Redesigning a minibinder against a DHHA1 domain-containing protein

The target is the DHHA1 domain-containing protein from Marinimicrobia bacterium; the sequence used may be one domain of it.

Target sequence: MGNILSNLTFECDNELAWFIIDKSTLDECDSTPEEVGGLTDFVRTIRGVEVALMILDSGHDTCRINYRSKGKYIINGIAKTLGGGGHPLAAGAVLEGSMETVLPKVLNETKQSLQEQKYQSK

Starting binder, 63 residues: SNPSEESEEAAIRFLRKLLNLSFKRMGIKSPEERESLTNKYLSEFKKDPDSIIKFIEFIKELQ

Computed backbone of the complex, before any changes:
């Protein structure tokens, strides 16, 4: 309950690492965009990880999504599908909804895209 | 400065905030004790990013 880092989760044979920051944590930390991007980059450096995804509950029925890729997968298309955009290896989006609604949608879109890219590279 | 160094510095700043808050929520009331623990784990994370996984496992065992 108290350890914020414990929600870091690995999926897709360890290639996807994702992490949630709830509203109360975000409010207390007063993080900057540079800090969010930097931590997402750090998670990407964990052995086996190819895509790092951070989801932040900003409150007011809004979540922020941040992606970083190590290069194997292109993630700006996923971000664009979610209403955002960016660079092929660093992108993001802002989604309307609570964490409960946004998280499954974002994870499903992400996993689907990574699976599609994996098959196409064959 | 080097963009990858700036990104690493930003990550460390955020990790410091998250670690301090985590220790506070776990009941460590002394700011000095939280800072000491935070510096210890940040040093380990800088050396080996995978050490964050071991830290998470360790904290789960204390619960």
């Amino acid at each position: 309950m108290g350890n914020i880092l414990s929600n870091l989760t690995f999926e897709c044979d360890n290639e996807l690492a994702w992490f949630i920051i709830d509203k109360s944590t975000l409010d207390e930390c007063d993080s900057t965009p540079e800090e969010v991007g930097g931590l997402t980059d750090f998670v990407r450096t964990i052995r086996g990880v190819e895509v790092a995804l951070m989801i932040l509950d900003s409150g007011h029925d809004t979540c922020r999504i941040n992606y970083r890729s190590k290069g194997k997968y292109i993630i700006n298309g996923i971000a664009k599908t979610l209403g955002g955009g960016g660079h092929p290896l660093a992108a993001g989006a802002v989604l309307e909804g609570s964490m409960e609604t946004v998280l499954p949608k974002v994870l499903n879109e992400t996993k689907q895209s990574l699976q599609e890219q994996k098959y196409q590279s064959k | 400065s080097n963009p990858s160094e700036e990104s690493e510095e930003a990550a460390i700043r955020f990790l410091r905030k998250l670690l301090n808050l985590s220790f506070k929520r776990m009941g460590i009331k002394s700011p000095e004790e939280r800072e000491s623990l935070t510096n210890k784990y940040l040093s380990e994370f800088k050396k080996d990013p995978d050490s964050i996984i071991k830290f998470i496992e360790f904290i789960k065992e204390l619960q």

Every structure and every outcome described here was computed, not measured, so experiments might tell a different story.

1. The first step combined two edits, L21F/I53P. In the starting design, L21 sat on the binder's first helix against the target's I4, T25 and E28, while I53, on the third helix, packed against the target's F10 and I46. The double edit was much less likely to bind, by the model, and the starting design stayed the best so far. The model could no longer place the binder with confidence, so no new contacts can be read for F21 or P53. A likely contributor is the proline, which tends to disrupt a helix, but the two edits were not separated.

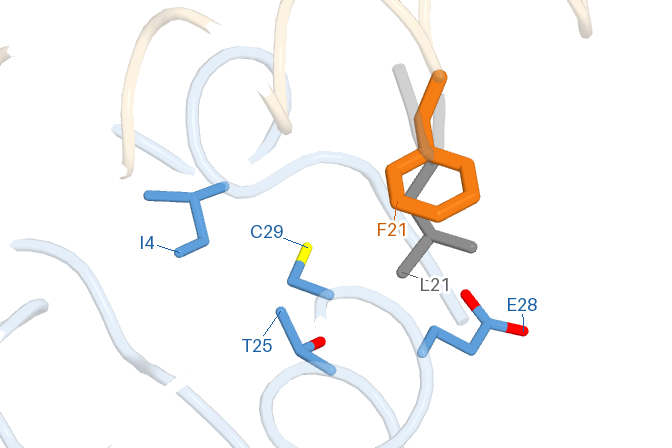
Close-up of L21F, with the old side chain in gray, the new one in orange and the target's I4, T25, E28 and C29 in blue. Throughout, dashed lines are the polar contacts of just the one model drawn; some don't hold up in repeat predictions, and the text doesn't count them.

2. Next came S22Q/P49L, again on the starting design. S22, on helix 1, packed against the target's N3. P49, in the loop before helix 3, covered the target's F42, T45 and I46. The pair ranked worse and was not kept. Q22 made only light contact with the target's G2, N3 and I4, and L49 little more than grazed T45. Nearby, the binder's K17 lost its H-bond to the backbone of C29, and D50 lost both its packing on R47 and its H-bond to that residue's backbone. The longer side chains probably found no firm footing, though either edit could be the main cause.

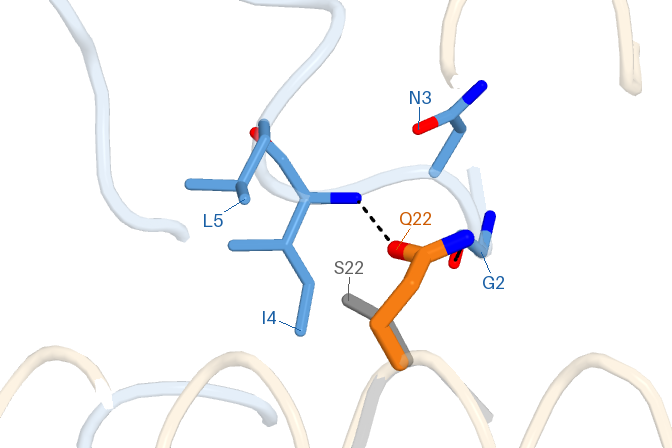
Close-up of S22Q, with the target's G2, N3, I4 and L5.

3. Step 3 was R13F/K17H. Both original residues are on helix 1 and both formed salt bridges with the target's E35; R13 also packed on E35, and K17 packed on C29 and H-bonded to its backbone. With both replaced, the complex was predicted to be strongly destabilized, and the best design so far did not change. No trustworthy pose came out, so the new side chains have no contacts to describe. The probable reason is charge: phenylalanine has none and histidine is mostly neutral at ordinary pH, which leaves E35 poorly matched.

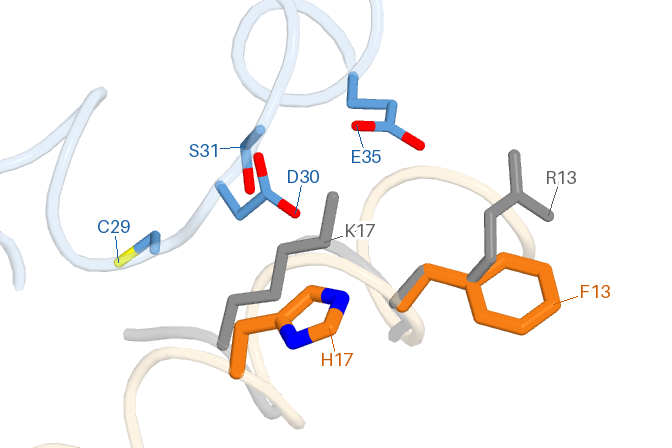
Close-up of K17H and R13F, with the target's C29, D30, S31 and E35.

4. Three edits followed together, K17W/P49M/D50H. K17 had the contacts with C29 and E35 just described, and P49 lay on the target's F42, T45 and I46. D50, in the same loop, packed on R47, H-bonded to its backbone and formed a salt bridge with it. Predicted affinity fell sharply, and the triple edit was dropped. Once more the model settled on no reliable placement. Two charged partners were removed at once, K17 for E35 and D50 for R47, which may explain much of the loss, but the share of each edit is unknown.

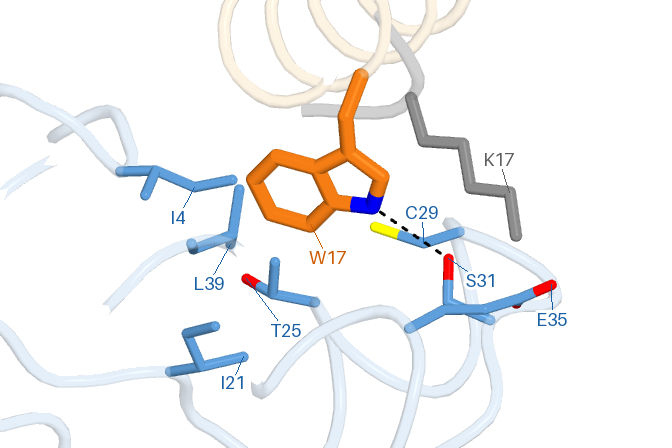
Close-up of K17W, with the target's I4, I21, T25, C29, S31, E35 and L39.

5. Step 5 was a single edit, E8K, on helix 1. E8 had no steady contact with the target. The edit ranked better, and K8 was carried forward in a new best design. K8 made no steady contact either; the only gain listed was an H-bond from the binder's S22 to the target's N3. The contacts therefore don't explain the result. One possibility is longer-range charge, since the target has acidic residues in this region, including E34, E35 and D41.

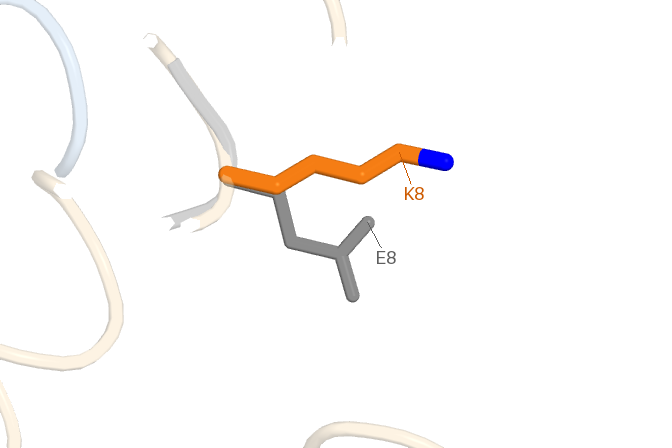
Close-up of E8K, where no target residue is close enough to be drawn.

6. L18Q was then tried alone. L18, in the middle of helix 1, packed on the target's I4 and L5. The edited design was far less likely to bind, by the model, so L18 stayed. Q18 H-bonded to N3 and packed on N3 and L5, but lost I4. Further along the helix, A10 came away from E34, and R13 lost both its packing and its salt bridge with E35. The new H-bond seems not to have paid for putting a polar side chain where a greasy one had been.

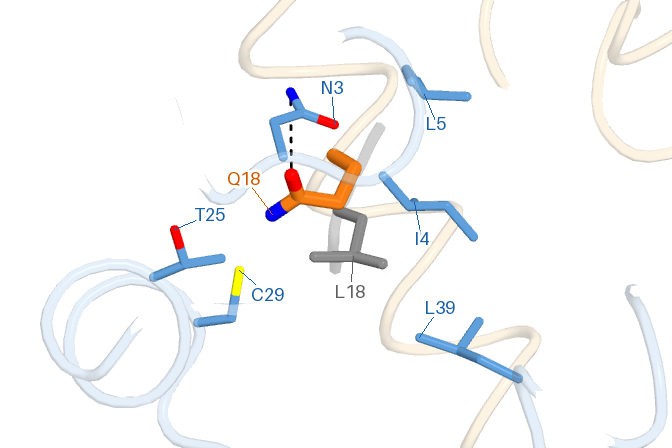
Close-up of L18Q, with the target's N3, I4, L5, T25, C29 and L39.

7. Step 7 paired F14L/I56F, in effect moving an aromatic ring from helix 1 to helix 3. F14 reached the target's I21, C29, S31, E35, V36 and L39; I56 packed on L5, S6 and L8. Predicted affinity rose, and both edits were kept, giving a new best design. The binder shifted on the target. L14 held a smaller set, E35, V36 and L39, while F56 packed on L5, L8, F19 and V43. The binder's A11 also reached F42, and I52 reached L39, although L15 lost its contacts with L39 and F42. The larger ring at 56 probably fills a greasy pocket better, but the two edits came as a pair.

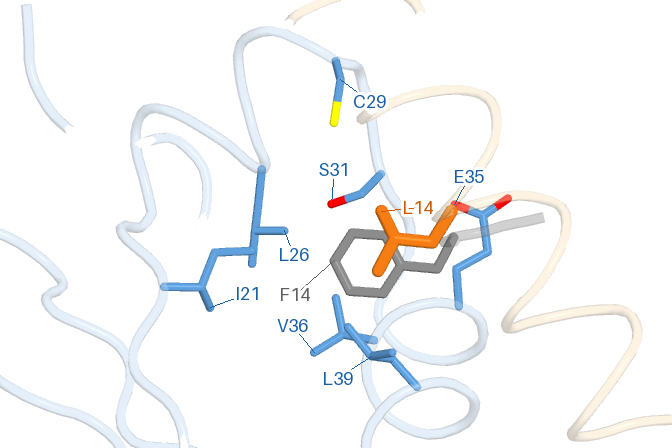
Close-up of F14L, with the target's I21, L26, C29, S31, E35, V36 and L39.

8. A11G was made alone. A11, on helix 1, packed on the target's G38 and F42. The edit was predicted to destabilize the complex, and alanine was retained. G11 touched E35, G38, L39 and F42 only lightly. Two neighbors gained contacts, L14 with L26 and L15 with L39, but L18 and L21 both lost I4, and R25 lost its H-bond to the backbone of G2. Glycine has no side chain to pack with, which may be enough to loosen this close approach.

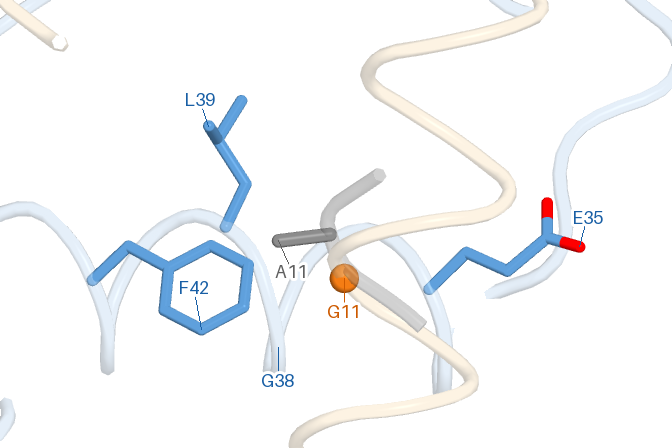
Close-up of A11G, with the target's E35, G38, L39 and F42.

9. Step 9 was A10N/I52L. A10 packed on the target's E34 and E35, and I52, on helix 3, on L39, F42 and I46. The pair ranked worse and was set aside. N10 kept both of its glutamate neighbors. L52 held F42 and I46 but exchanged L39 for V43. Since isoleucine and leucine are equally greasy, any fault at 52 would more likely lie in shape than in polarity; this step cannot say which edit was responsible.

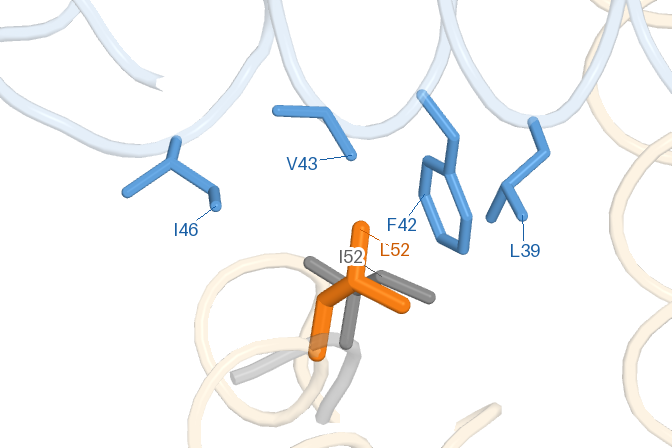
Close-up of I52L, with the target's L39, F42, V43 and I46.

10. I12L came next, by itself. I12, on helix 1, only brushed the target's F42. This small change was less likely to bind, by the model, and was not kept. L12 had no steady contact at all. Elsewhere the binder's F45 lost F42 and P49 lost T45 and I46, while L14 gained L26, I53 gained F10 and D50 formed a salt bridge with R47. With contacts moving both ways, the cause is unclear; the different branching of the side chain may have nudged the helix.

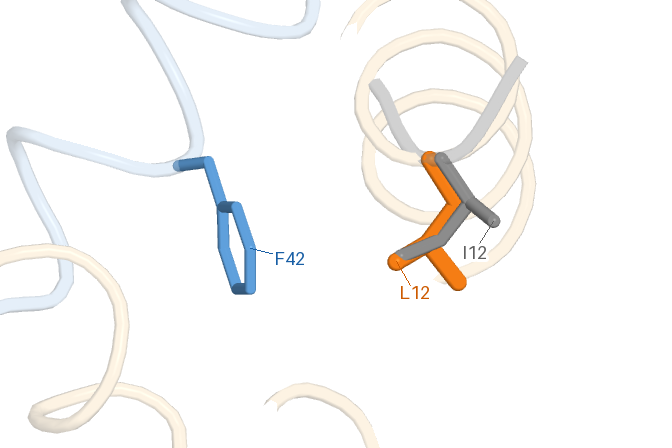
Close-up of I12L, with the target's F42.

11. Three edits were joined in step 11, P3I/N20V/F45A. P3, in the loop ahead of helix 1, and N20, on helix 1, had no steady contact with the target. F45, on helix 2, packed on F42. The triple edit was predicted to stabilize the complex, and all three changes went forward in a new best design. I3 now packed on the target's D41, F42 and T45, V20 still touched nothing steadily, and A45 gave up F42. The binder's K8 picked up F42, L14 gained L26 and L15 gained L39, against the loss of S7's H-bond to D41 and P49's contacts with T45 and I46. The greasy I3 is a plausible source of the gain, but no step tested it alone.

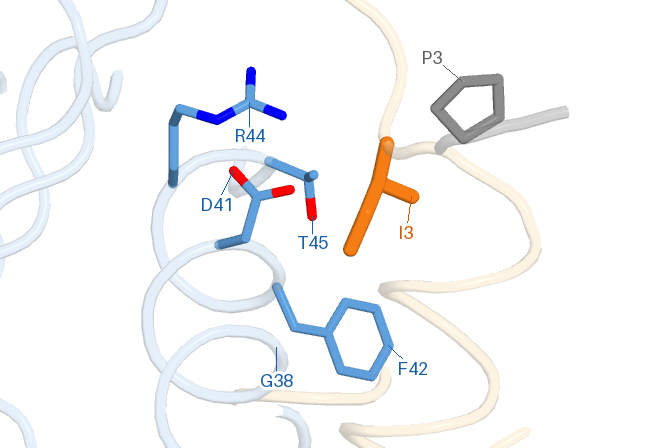
Close-up of P3I, with the old binder laid onto the new pose and the target's G38, D41, F42, R44 and T45.

12. A11G/I12L brought together two edits already tried singly, now on the newer background. A11 packed on the target's G38 and F42, and I12 on F42. The combination ranked worse, and the best design so far stood. L12 kept F42, but G11 made only faint contact with E35, G38 and L39. S7 regained its H-bond to D41, and the binder's far end gained contacts with T25 and I20, yet S1 lost its backbone H-bond to R44, and both I3 and L15 lost F42. The missing methyl group at 11 again looks like a likely weakness, though not a proven one.

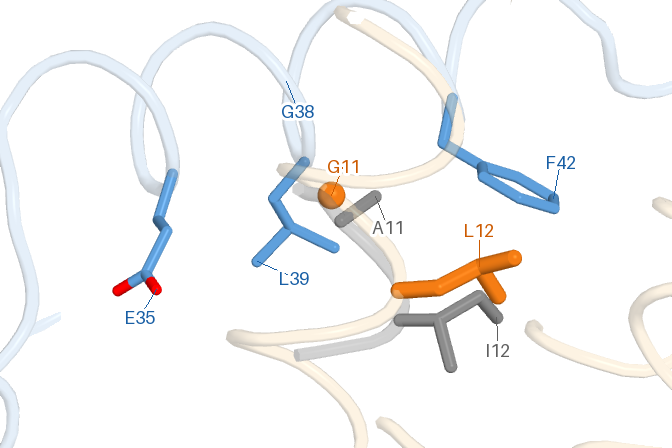
Close-up of A11G and I12L, with the target's E35, G38, L39 and F42.

13. Step 13 was N39G/I52L. N39, on helix 2, had no steady contact with the target, and I52 packed on F42, V43 and I46. Predicted affinity fell, and neither edit was adopted. G39 touched nothing, and L52 kept the same three neighbors. A11 gained L39 and P49 gained F42 and T45, while D50 lost only its packing on I46. The contacts do not account for the drop. Glycine makes helices more flexible, which could matter at 39 even without a contact.

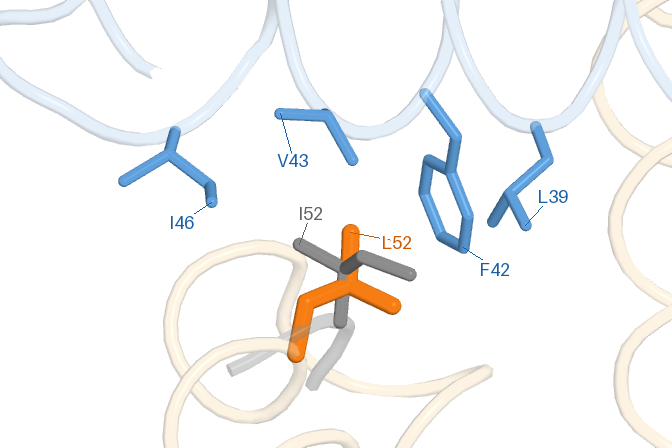
Close-up of I52L, with the target's L39, F42, V43 and I46.

14. A10N was now made alone. A10 packed on the target's E35. The edit left the ranking about where it was, so the best design so far was kept. N10 packed on both E34 and E35. S7 gained an H-bond to D41, while S1 lost its backbone H-bond to R44 and D50 its packing on R47. Both side chains are small, and this spot seems to accept either.

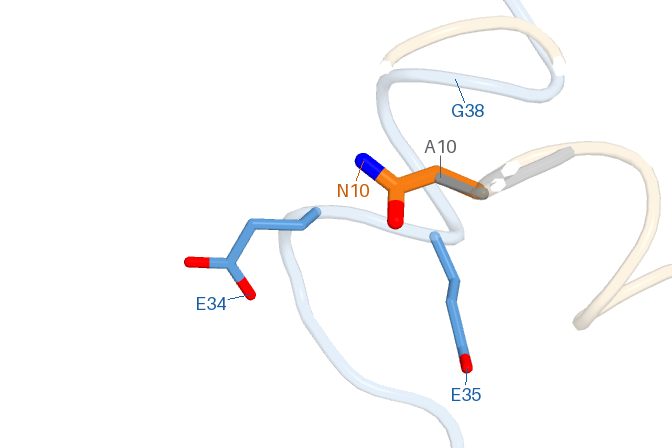
Close-up of A10N, with the target's E34, E35 and G38.

15. Step 15 extended that idea to A10N/A11N/R13K. A10 packed on E35, A11 on G38 and F42, and R13 both packed on E35 and formed a salt bridge with it. The triple edit ranked far worse and was rejected. N11 kept G38 and F42 and added an H-bond to D41, but N10 and K13 had no steady contact, so the salt bridge at 13 was gone. I3 also lost F42 and T45. Because A10N alone had changed little, suspicion falls on the other two edits or on the combination; lysine keeps arginine's charge but apparently did not replace its contacts.

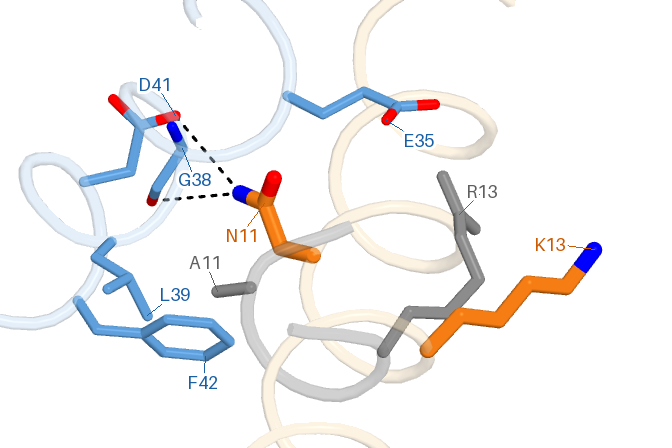
Close-up of A11N and R13K, with the target's E35, G38, L39, D41 and F42.

16. K8R/L21F/F56L followed. K8 packed on the target's F42, L21 on I4 and E28, and F56 on L5, L8, F19 and V43. The complex was predicted to be much weaker, and the edits were discarded. R8 had no steady contact. F21 turned to S24, T25 and E28 and lost I4, while L56 kept L8 and F19 but lost L5 and V43. Losing the broad aromatic ring at 56 probably hurt, although three changes were made at once.

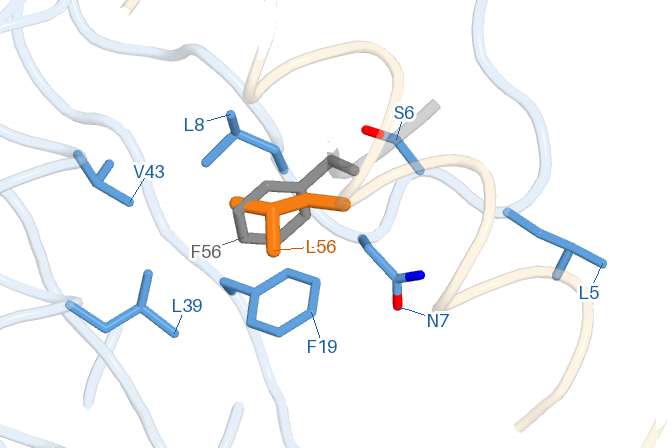
Close-up of F56L, with the target's L5, S6, N7, L8, F19, L39 and V43.

17. Step 17 was F55Y/Q63T. F55, on helix 3, packed on the target's F42, and Q63, at the binder's tail, on N3. The pair was less likely to bind, by the model, and was not kept. Y55 lost its steady contact, and T63 only skimmed M1 and G2. Tyrosine's added hydroxyl may suit a greasy contact poorly, but the shorter side chain at 63 could share the blame.

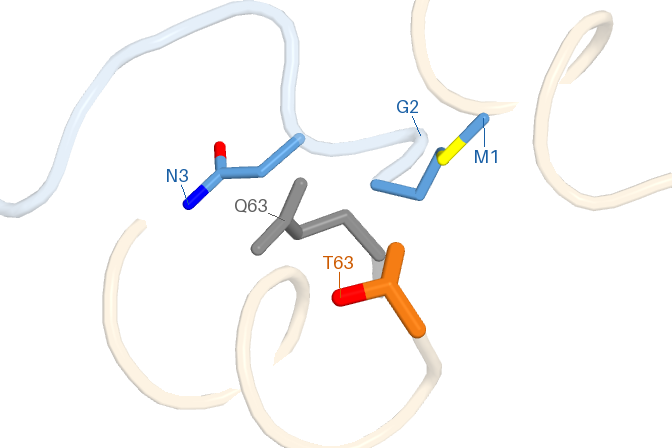
Close-up of Q63T, with the old binder laid onto the new pose and the target's M1, G2 and N3.

18. Step 18 paired A11G/I52L. A11 packed on G38 and F42, and I52 on F42, V43 and I46. The pair ranked worse, leaving the best design so far in place. G11 touched E35, G38 and L39 only weakly, and L52 kept F42 and I46 but lost V43. L18 and L21 both moved from I4 to C29, and S1 lost its backbone H-bond to R44. Less side chain at 11 and a changed shape at 52 together probably loosened the packing.

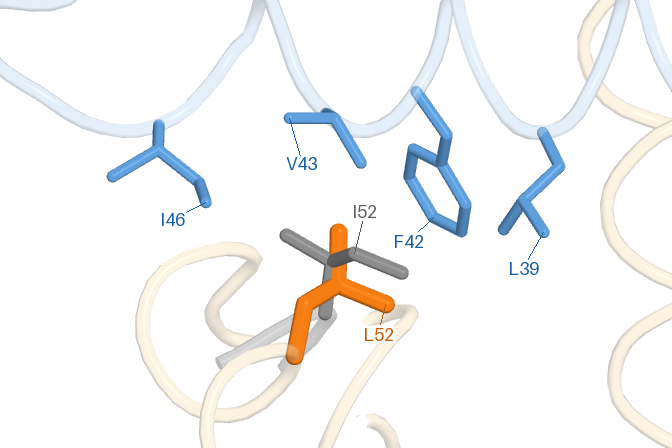
Close-up of I52L, with the target's L39, F42, V43 and I46.

The overall best was therefore the design from step 11, which carries P3I, E8K, F14L, N20V, F45A and I56F. It ranked far better than the start, and its interface was predicted with confidence.

Final binder: SNISEESKEAAIRLLRKLLVLSFKRMGIKSPEERESLTNKYLSEAKKDPDSIIKFFEFIKELQ

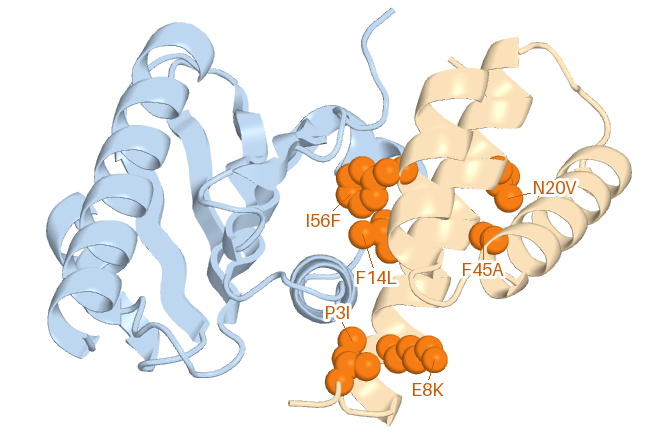
The whole final complex, with the target in pale blue, the binder in pale orange and the side chains that differ from the start as orange spheres.

What this target wants from a binder, as far as the predictions go, is a greasy core framed by matched charges. On helix 1, they favor leucine at 14, 15, 18 and 21, facing the target's I4, L26, V36 and L39. The evidence is firmest at 18, where glutamine alone was costly; phenylalanine at 21 appeared only in losing combinations. On helix 3, they favor isoleucine at 52 and phenylalanine at 55 and 56, around the target's L5, L8, F19, F42 and V43. Leucine at 52 fell short each time, but always beside another edit.

Position 11 needs something small but not absent: glycine ranked worse alone and in both pairings, and asparagine failed in a triple edit. Position 10 is more forgiving. Isoleucine is favored over leucine at 12, for reasons the contacts leave unclear.

For charge, the predictions favor R13 and K17 facing the target's E35, R25 facing E28, and D50 facing R47. Replacements at 13, 17 and 50 all came in losing combinations, so their separate costs are unknown, and R25 was never varied. Lysine at 8 helped by itself, even without a steady contact at first. A greasy residue at 3 looks promising but was never isolated. The things to avoid are polar side chains in the greasy core, glycine at 11 and, more tentatively, proline within helix 3 and the loss of the charges that face E35 and R47.